The target is a hydrolase of the haloacid dehalogenase (HAD) superfamily, or possibly one domain of it. Its sequence is: MRTIDTVLFDLDDTLHDDTTAYRSAARSAAELIAAERAIDVRELADAYDDAAMGFWSGLTSDHLAQPIEDVRVGMWRDALQQVGIDDLALAQRAAAAYVDARSGALALSPGAVDVLASLRARGCKLGLVTNGFAATHHDKIDRLGLRELMDAFFLADEVGMVKPDPELFRHAARVLGSTPERTAMVGDRYDRDVRGAHDIGMFTVLIDVHAHPIPPDGPQPDAIVQRITEVLDVLPLAAGAPARGSTGLG

The starting design is a 63-residue minibinder with three helices: MTEEEIEKVARELAEMGVDVGPFDPELQVQWYKGLIKYLKFQGYTEEEAKKIAFRTVQLALEQ

Structure prediction before any mutation:
């Protein structure tokens, strides 16, 4: 029977609901503007989505040279103009409200802190393995409080590898002082989180939040769960500690 | 590097789930810059990496 001493986690849509946080920020900013001005929230949020969609369609080297803050303010100004408002100061407040809403929506999934703490209390090493980049994901890691909860962080542009590359998973296990056979990978994407880890002998846990079909002729996850809180129930942890309360608190 | 080769690599990166997030230009620009760094790590020249990264972000936004 294999025993796990190391657990690798994806971040986005595994330890927190990234998709909802980012997709709702424009609407939240529009709602704050609607408290100041008589505007249709949906119309303004849609106008912002249109401006954002057009950013890369019309992109030139000039767009990449200007500060990103000015780009964001400009897009909110364009959106406001579509609903009949020409007000730079309001565009600046909308841009700030967008950033605040995006940041304020970052929270670990319910129970994630307890899961990570419980695994660590049982002697597991914890690693984060993400296809995310340093420029965005170090801030996210800091805001979510993960520096205190996990042992190592493997970001794509720092390690030079992306999931499902098996070498990324091997590297993570090695840095954490383990082997693939003693390591579990927990993630929300079959094609990124399960396949590569499975191919090198890791225990694989799929958190099924997308309802994507698992290819019947591909490797199957060792466990499928619906929530991060179920992970403790499926990991084959050390035989001498079968229950959380068995260690005593003393 | 041909335009066809750029397109092939960019589609593979976009399909492997490079998530640019919702309509946030800061995130999109940061993904672009991170992709350049990652591709240079893979051995592409800076010019090649910029072309691939730009196309990757475009493809991800079409989905």
């Amino acid at each position: 029977m294999r025993t796990i001493d190391t657990v690798l986690f994806d971040l986005d849509d595994t330890l927190h609901d990234d998709t909802t946080a980012y997709r709702s920020a424009a609407r939240s900013a529009a709602e704050l503007i609607a408290a100041e001005r008589a505007i249709d929230v949906r119309e303004l949020a849609d106008a912002y989505d249109d401006a954002a969609m057009g950013f890369w369609s019309g992109l030139t080297s000039d767009h990449l040279a200007q500060p990103i803050e000015d780009v964001r303010v400009g897009m909110w100004r364009d959106a406001l103009q579509q609903v009949g408002i020409d007000d730079l100061a309001l565009a600046q407040r909308a841009a700030a409200a967008y950033v605040d809403a995006r940041s304020g929506a970052l929270a670990l999934s319910p129970g994630a802190v307890d899961v990570l703490a419980s695994l660590r209390a049982r002697g597991c090493k914890l690693g984060l393995v993400t296809n995310g980049f340093a420029a965005t994901h170090h801030d996210k890691i800091d805001r979510l409080g993960l520096r205190e909860l996990m042992d190592a962080f493997f970001l794509a542009d720092e390690v030079g590898m992306v999931k499902p590359d098996p070498e990324l998973f091997r590297h993570a296990a090695r840095v954490l002082g383990s082997t693939p056979e003693r390591t579990a990978m927990v993630g929300d994407r079959y094609d990124r989180d399960v396949r590569g880890a499975h191919d090198i002998g890791m225990f694989t846990v799929l958190i099924d939040v997308h309802a994507h079909p698992i290819p019947p002729d591909g490797p199957q996850p060792d466990a499928i769960v619906q929530r991060i809180t179920e992970v403790l129930d499926v990991l084959p942890l050390a035989a001498g500690a079968p229950a959380r309360g068995s260690t005593g608190l003393g | 590097m041909t335009e066809e080769e750029i397109e092939k690599v960019a589609r593979e990166l976009a399909e492997m789930g490079v998530d640019v997030g919702p309509f946030d230009p800061e995130l999109q620009v940061q993904w672009y810059k991170g992709l350049i760094k990652y591709l240079k790590f893979q051995g592409y020249t800076e010019e090649e990496a910029k072309k691939i990264a730009f196309r990757t972000v475009q493809l991800a936004l079409e989905q």

On one side, the target's site offers the nonpolar Met53, Phe55, Trp56, Val71 and Met75, along with the charged Arg72 and Arg102. On the other are loops carrying Asn131, Phe133 and Gly160 to Pro164, with Arg192 nearby. All structures and outcomes here come from computational predictions assessed at the interface, and none is measured.

Each variant mutates the best binder so far, called the template, and is compared with it.

Q: The binder's Pro25, in helix 2, rests against target Val71 and Met75. Is the binder improved by Pro25Asp?

A: It appears not; predicted binding worsens. The variant cannot be placed reliably on the target, so there are no new contacts to read. A charge probably suits this nonpolar patch poorly, and proline's rigidity may also be missed.

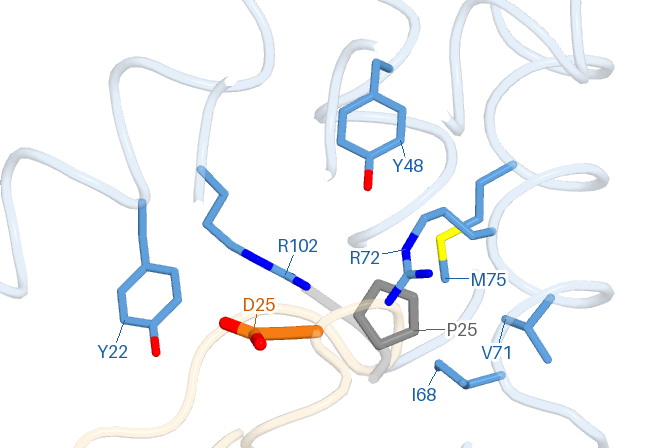
Pro25Asp is shown near target Val71, Arg72 and Met75, with the old side chain gray, the new one orange and target residues blue. These views use one predicted model apiece and draw its polar contacts as dashes; the text goes by what most predictions agree on, which may be fewer bonds.

Q: The binder's loop residue Pro22 grazes target Tyr22, while its Tyr38, in helix 2, lies against target Phe133, Asp157, Gly160, Met161 and Val162. Would you expect Pro22Trp with Tyr38Leu to destabilise the complex?

A: No, the complex is predicted to be stabilised, and this variant becomes the template. Trp22 meets target Arg23, and Leu38 keeps all the tyrosine's partners except Met161. Tryptophan may add useful surface, or leucine may fit the target loop more easily, but their effects cannot be separated.

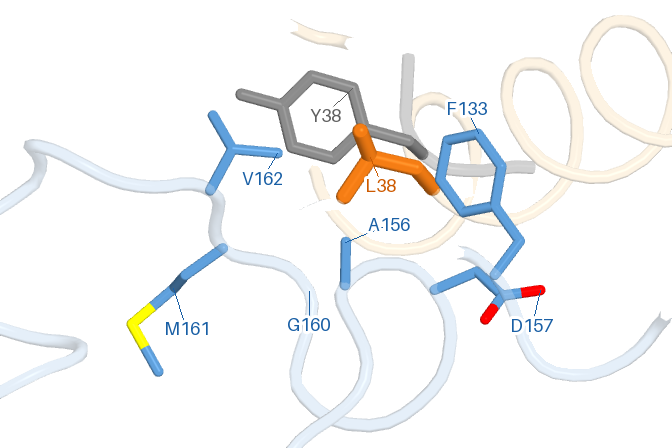
Tyr38Leu is shown among target Phe133, Asp157, Gly160, Met161 and Val162.

Q: Trp31, in the binder's helix 2, presses on target Gly132 and Phe133. Does Trp31Ala weaken or strengthen the binder's grip?

A: It strengthens the predicted grip greatly, and the mutation is carried forward. Ala31 still touches Phe133, while binder Val29 gains contact with target Phe55, and binder Tyr32 and Phe54 with target Trp56. This suggests that the bulky ring keeps the rest of the binder from settling into place.

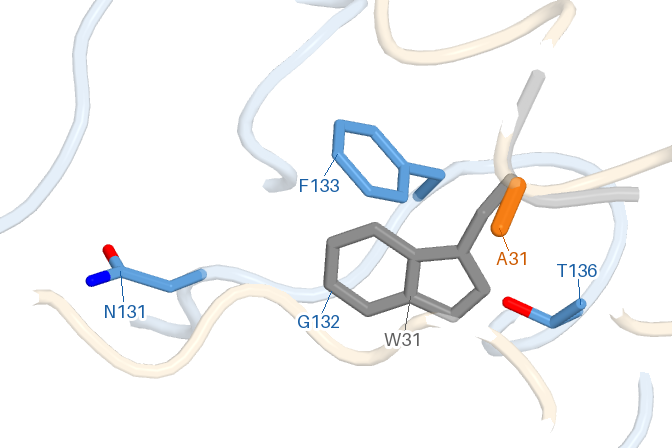
Trp31Ala is shown beside target Gly132, Phe133 and Thr136.

Q: Met16, in the binder's helix 1, touches target Val162 and Pro164, and its backbone hydrogen-bonds to target Asn131 and Arg192. With Met16Ala, is binding tightened or loosened?

A: Tightened, by the look of the prediction, so Ala16 joins the template. The side-chain contacts go, but both backbone bonds remain. The backbone seems to do the useful work here, and a long side chain may crowd it.

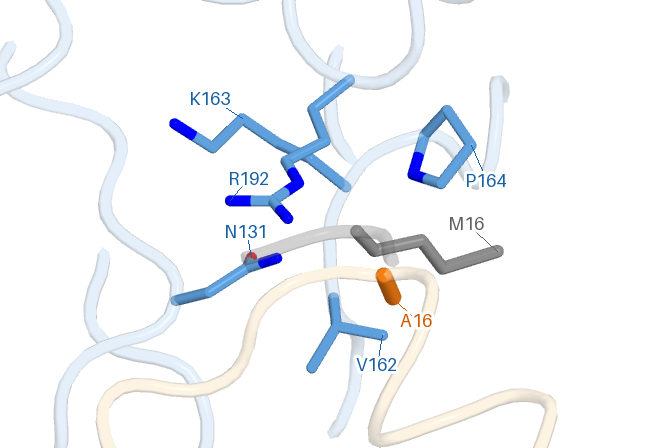
Met16Ala is shown with target Asn131, Val162, Pro164 and Arg192.

Q: Binder Ala16 now holds target Asn131 and Arg192 by its backbone alone, and binder Leu61, in helix 3, leans on target Trp56. Does Ala16Tyr with Leu61Trp reduce binding?

A: Yes, it reduces predicted binding, and the template stands. Tyr16 adds contacts with target Pro164 and Asp191 and a hydrogen bond to Arg195, while Trp61 adds target Met53. However, binder Asp19 loses its hydrogen bonds to target Asn131 and His137. That loss may outweigh the gains, though neither mutation can be blamed alone.

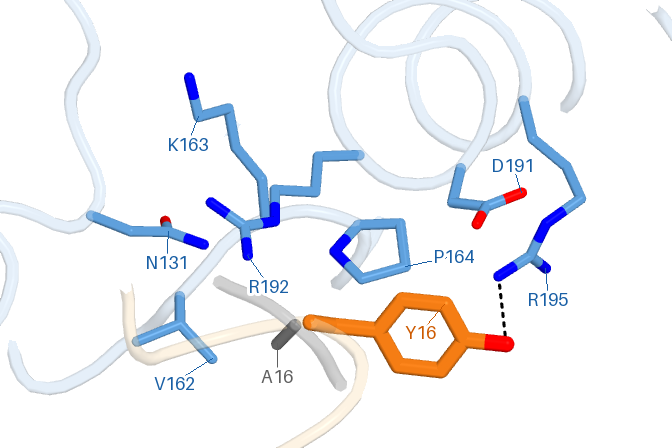
Ala16Tyr is shown near target Pro164, Asp191, Arg192 and Arg195.

Q: Gln58, in the binder's helix 3, also touches target Trp56. Is the binder improved by Gln58Phe?

A: It appears not; predicted binding hardly changes, and Gln58 stays. Phe58 finds no lasting partner on the target, which suggests that this position contributes little.

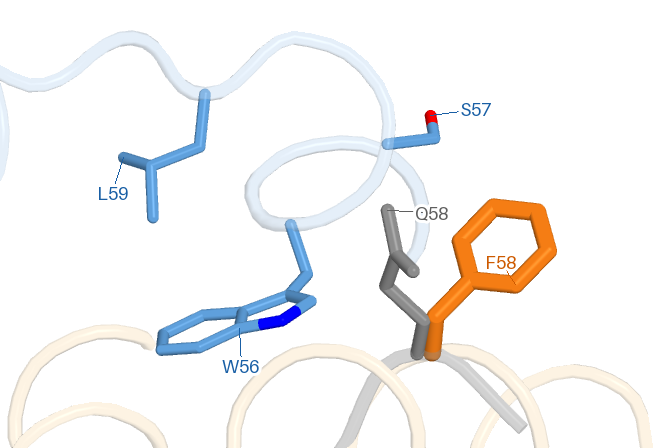
Gln58Phe is shown with target Trp56, Ser57 and Leu59.

Q: The binder's loop residue Asp24 forms salt bridges with target Arg72 and Arg102 and touches Tyr98. Its Gln28, in helix 2, hydrogen-bonds to the backbone of target Ala52 and rests on Trp56. Would you expect Asp24Leu with Gln28Val to destabilise the complex?

A: Yes, the modelled complex is destabilised, and neither mutation is kept. Leu24 lies against target Tyr22 and Tyr48, and Val28 still meets Trp56, but the salt bridges and the hydrogen bond are gone. Nonpolar contact probably fails to replace them, although each mutation's share is unknown.

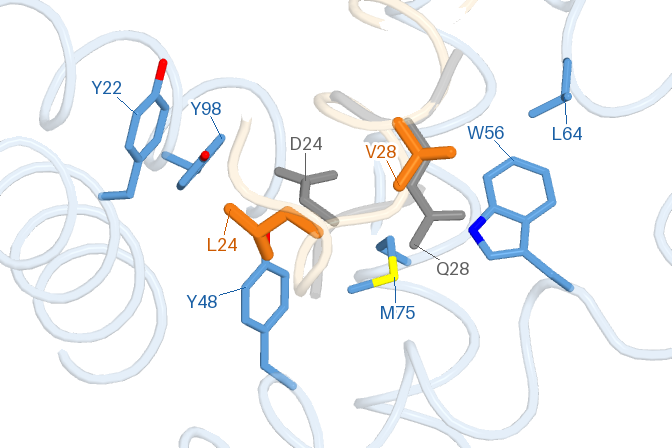
Asp24Leu and Gln28Val are shown near target Tyr22, Tyr48 and Trp56, with the old binder laid onto the new pose.

Q: Gln42, in the binder's helix 2, hydrogen-bonds to the backbone of target Gly160. Does Gln42Asn weaken or strengthen the grip?

A: Neither; the computed grip is essentially unchanged, and the template keeps Gln42. Asn42 makes the same bond, so either amide apparently reaches far enough.

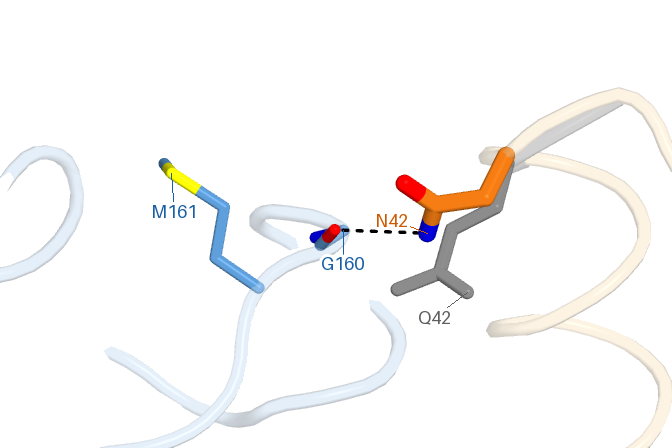
Gln42Asn is shown beside target Gly160 and Met161.

Q: Binder Leu38 sits against target Asp157, Gly160 and Met161. With Leu38His, is binding tightened or loosened?

A: Loosened a great deal, according to the prediction, so Leu38 remains. His38 keeps those neighbours and adds a hydrogen bond to the backbone of target Ala156, so the contacts do not readily explain the drop. Burying a polar ring may cost more than the bond repays.

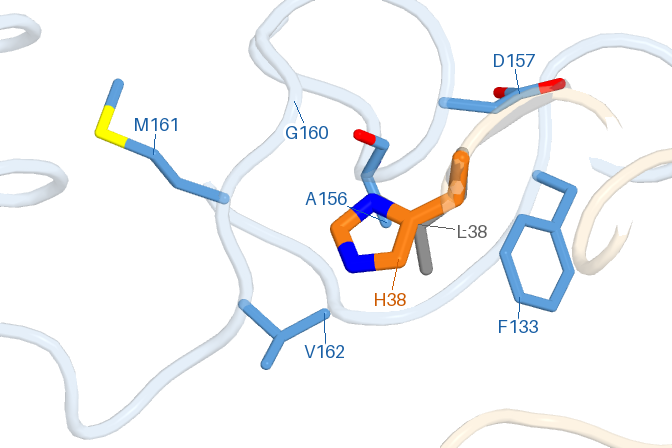
Leu38His is shown among target Ala156, Asp157, Gly160 and Met161.

Q: Binder Ala31 touches target Phe133. Does Ala31Leu reduce binding?

A: Yes, predicted binding falls sharply, and alanine is retained. Leu31 still meets Phe133, but binder Asp19 loses its hold on target Asn131 and His137. Since leucine and tryptophan both fare far worse than alanine, there is probably room for only a small side chain.

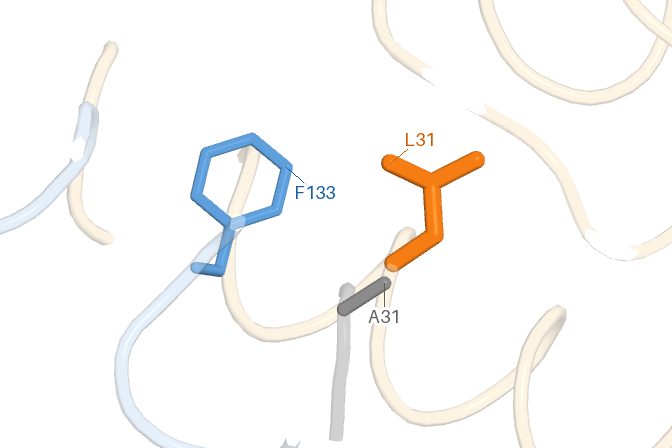
Ala31Leu is shown against target Phe133.

Q: Binder Gln58 lies against target Trp56. Is the binder improved by Gln58Glu?

A: It appears not; predicted binding is much the same, and the template is unchanged. Glu58 keeps the Trp56 contact. With an amide, an acid and an aromatic ring faring alike, the position looks tolerant.

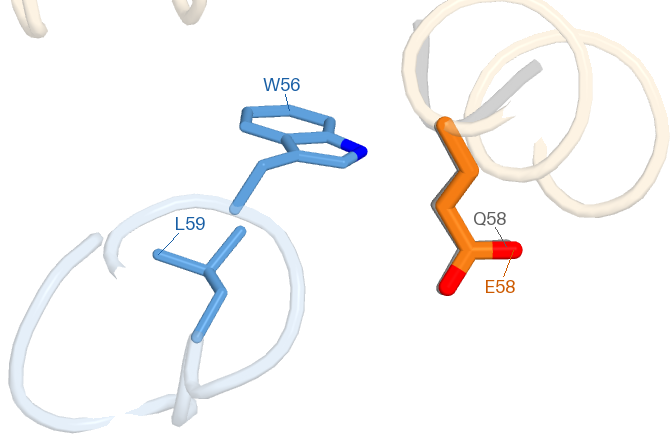
Gln58Glu is shown with target Trp56 and Leu59.

Q: Lys37, in the binder's helix 2, lies alongside target Asp157. Would you expect Lys37Arg to destabilise the complex?

A: No, computed stability stays about the same, and Lys37 is kept. Arg37 forms a salt bridge with Asp157, while contacts elsewhere come and go. The bridge may barely repay the cost of taking its charges out of water.

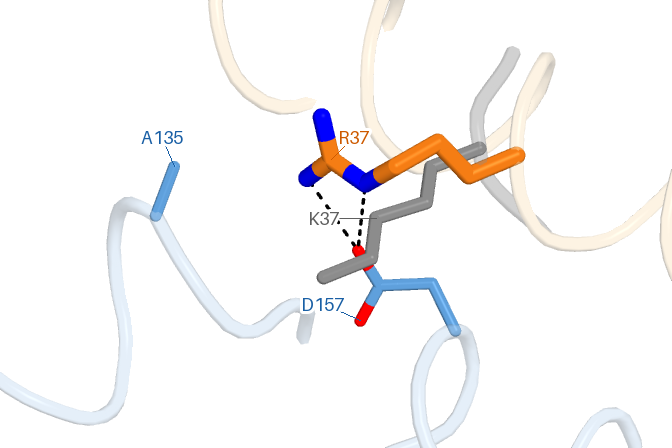
Lys37Arg is shown near target Ala135 and Asp157.

Q: Binder Ala16 bonds through its backbone to target Asn131 and Arg192, and binder Gln58 touches target Trp56. Does Ala16Glu with Gln58Val weaken or strengthen the grip?

A: It weakens the predicted grip, and the pair is dropped. Glu16 reaches target Pro164 but loses the Asn131 bond, Val58 only brushes target Leu59, and binder Asp19 lets go of target Asn131 and His137. The tolerance of position 58 makes Glu16 the likelier cause, though this variant cannot prove it.

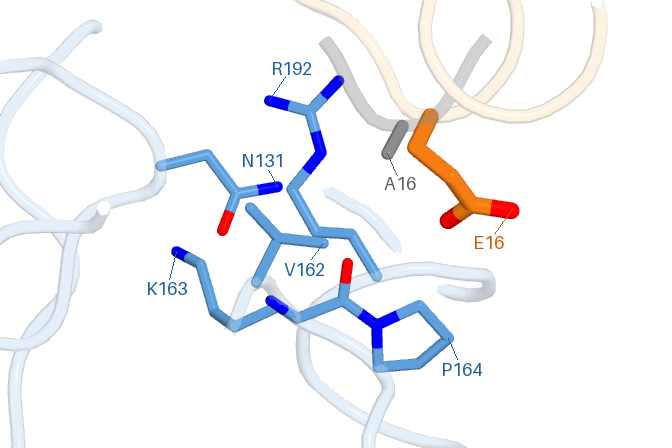
Ala16Glu is shown with target Asn131, Pro164 and Arg192.

Q: Again the starting point is binder Ala16, with its backbone bonds to target Asn131 and Arg192. With Ala16Leu alone, is binding tightened or loosened?

A: Loosened, as modelled, so Ala16 stays. Leu16 keeps both bonds and touches target Pro164, but binder Asp19 loses its backbone bond to Asn131. Tyrosine and glutamate at position 16 come with the same loss, suggesting that bulk here disturbs the binder's adjoining loop.

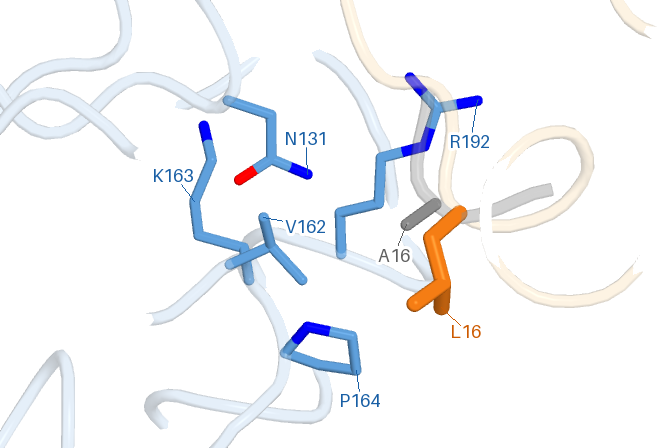
Ala16Leu is shown near target Asn131, Val162, Pro164 and Arg192.

Q: Gly17, in that binder loop, makes only glancing contact with target Asn131 and Arg192. Does Gly17Trp reduce binding?

A: Yes, it reduces predicted binding, and glycine remains. Trp17 hydrogen-bonds to the backbone of Asn131 and lies against target Phe133 and Val162, but the binder shifts and its Val18 leaves Phe133. The ring seems to win its contacts by displacing a better arrangement.

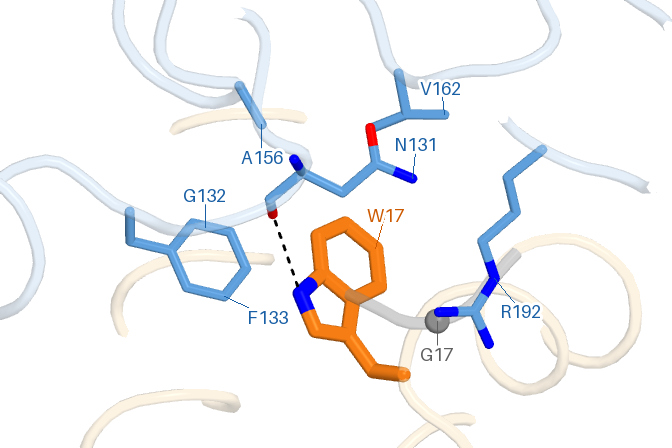
Gly17Trp is shown among target Asn131, Phe133, Val162 and Arg192.

Q: Binder Gln28 bonds to the backbone of target Ala52 and touches Trp56, while binder Phe41, further along helix 2, covers target Val159 and Gly160. Is the binder improved by Gln28Asn with Phe41Val?

A: It appears not; predicted binding worsens greatly, and the template stands. Asn28 keeps Trp56 but loses the Ala52 bond, and Val41 touches only Gly160. Both side chains may be too short, but the loss cannot be assigned to either alone.

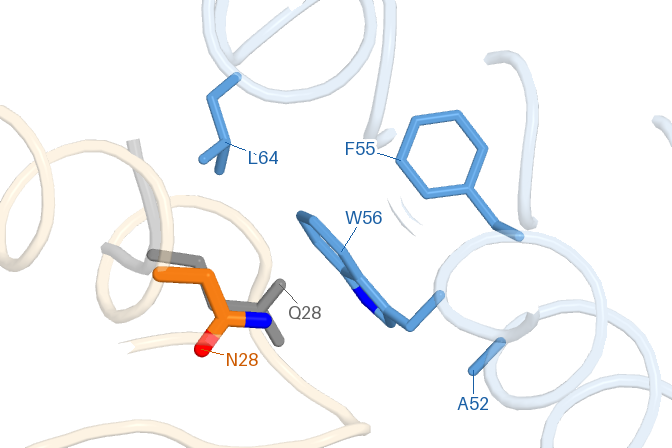
Gln28Asn is shown beside target Ala52, Phe55 and Trp56.

Q: The binder's loop residue Val18 rests on target Phe133. Would you expect Val18Gly to destabilise the complex?

A: Yes, the complex is predicted to be less stable, so Val18 is retained. Gly18 gives up Phe133 and scarcely reaches target Arg192, and binder Asp19 loses its backbone bond to target Asn131. Valine probably both covers the ring and steadies the loop.

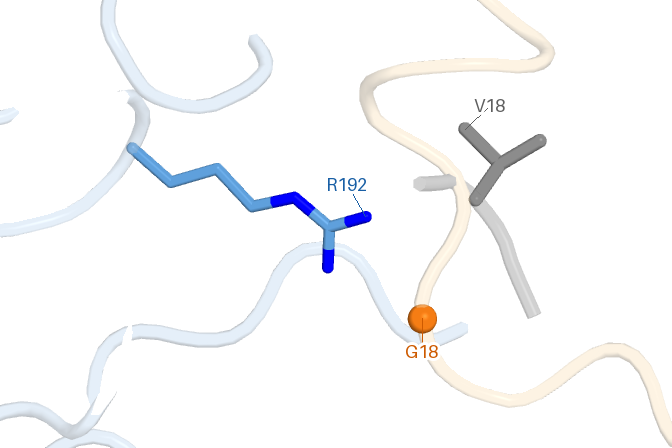
Val18Gly is shown near target Arg192, with the old binder laid onto the new pose.

The best design overall carries Met16Ala, Pro22Trp, Trp31Ala and Tyr38Leu. It is predicted to bind far better than the start, with a confidently modelled interface: MTEEEIEKVARELAEAGVDVGWFDPELQVQAYKGLIKLLKFQGYTEEEAKKIAFRTVQLALEQ

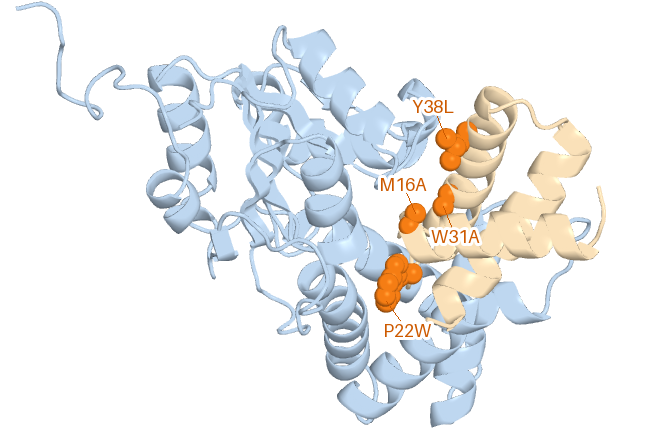
The whole final complex is shown with the target pale blue, the binder pale orange and the side chains that differ from the start as orange spheres.

What, then, does this target want from a binder? The predictions favor an interface carried by helix 2 and the loop before it, with small side chains at binder positions 31 and 16. Alanine at 31, facing target Phe133, gives the largest predicted gain. In the loop they favor Gly17, a nonpolar Val18, and an Asp19 left free to bond with target Asn131 and His137.

They also favor proline at binder position 25, against target Val71 and Met75, and leucine over histidine at 38. Paired mutations give less certain support to an acidic Asp24 by the target's arginines, a long amide at 28, an aromatic Phe41, and Trp22, which ends up against target Met53. Helix 3 gathers Phe54, Val57 and Leu61 around target Trp56, while binder positions 37, 42 and 58 tolerate the mutations tried.

The predictions argue against bulk at 16, 17 and 31, aspartate at 25, and stripping the side chain from 18. On this target, an added contact appears to be worth little if it unseats those already in place.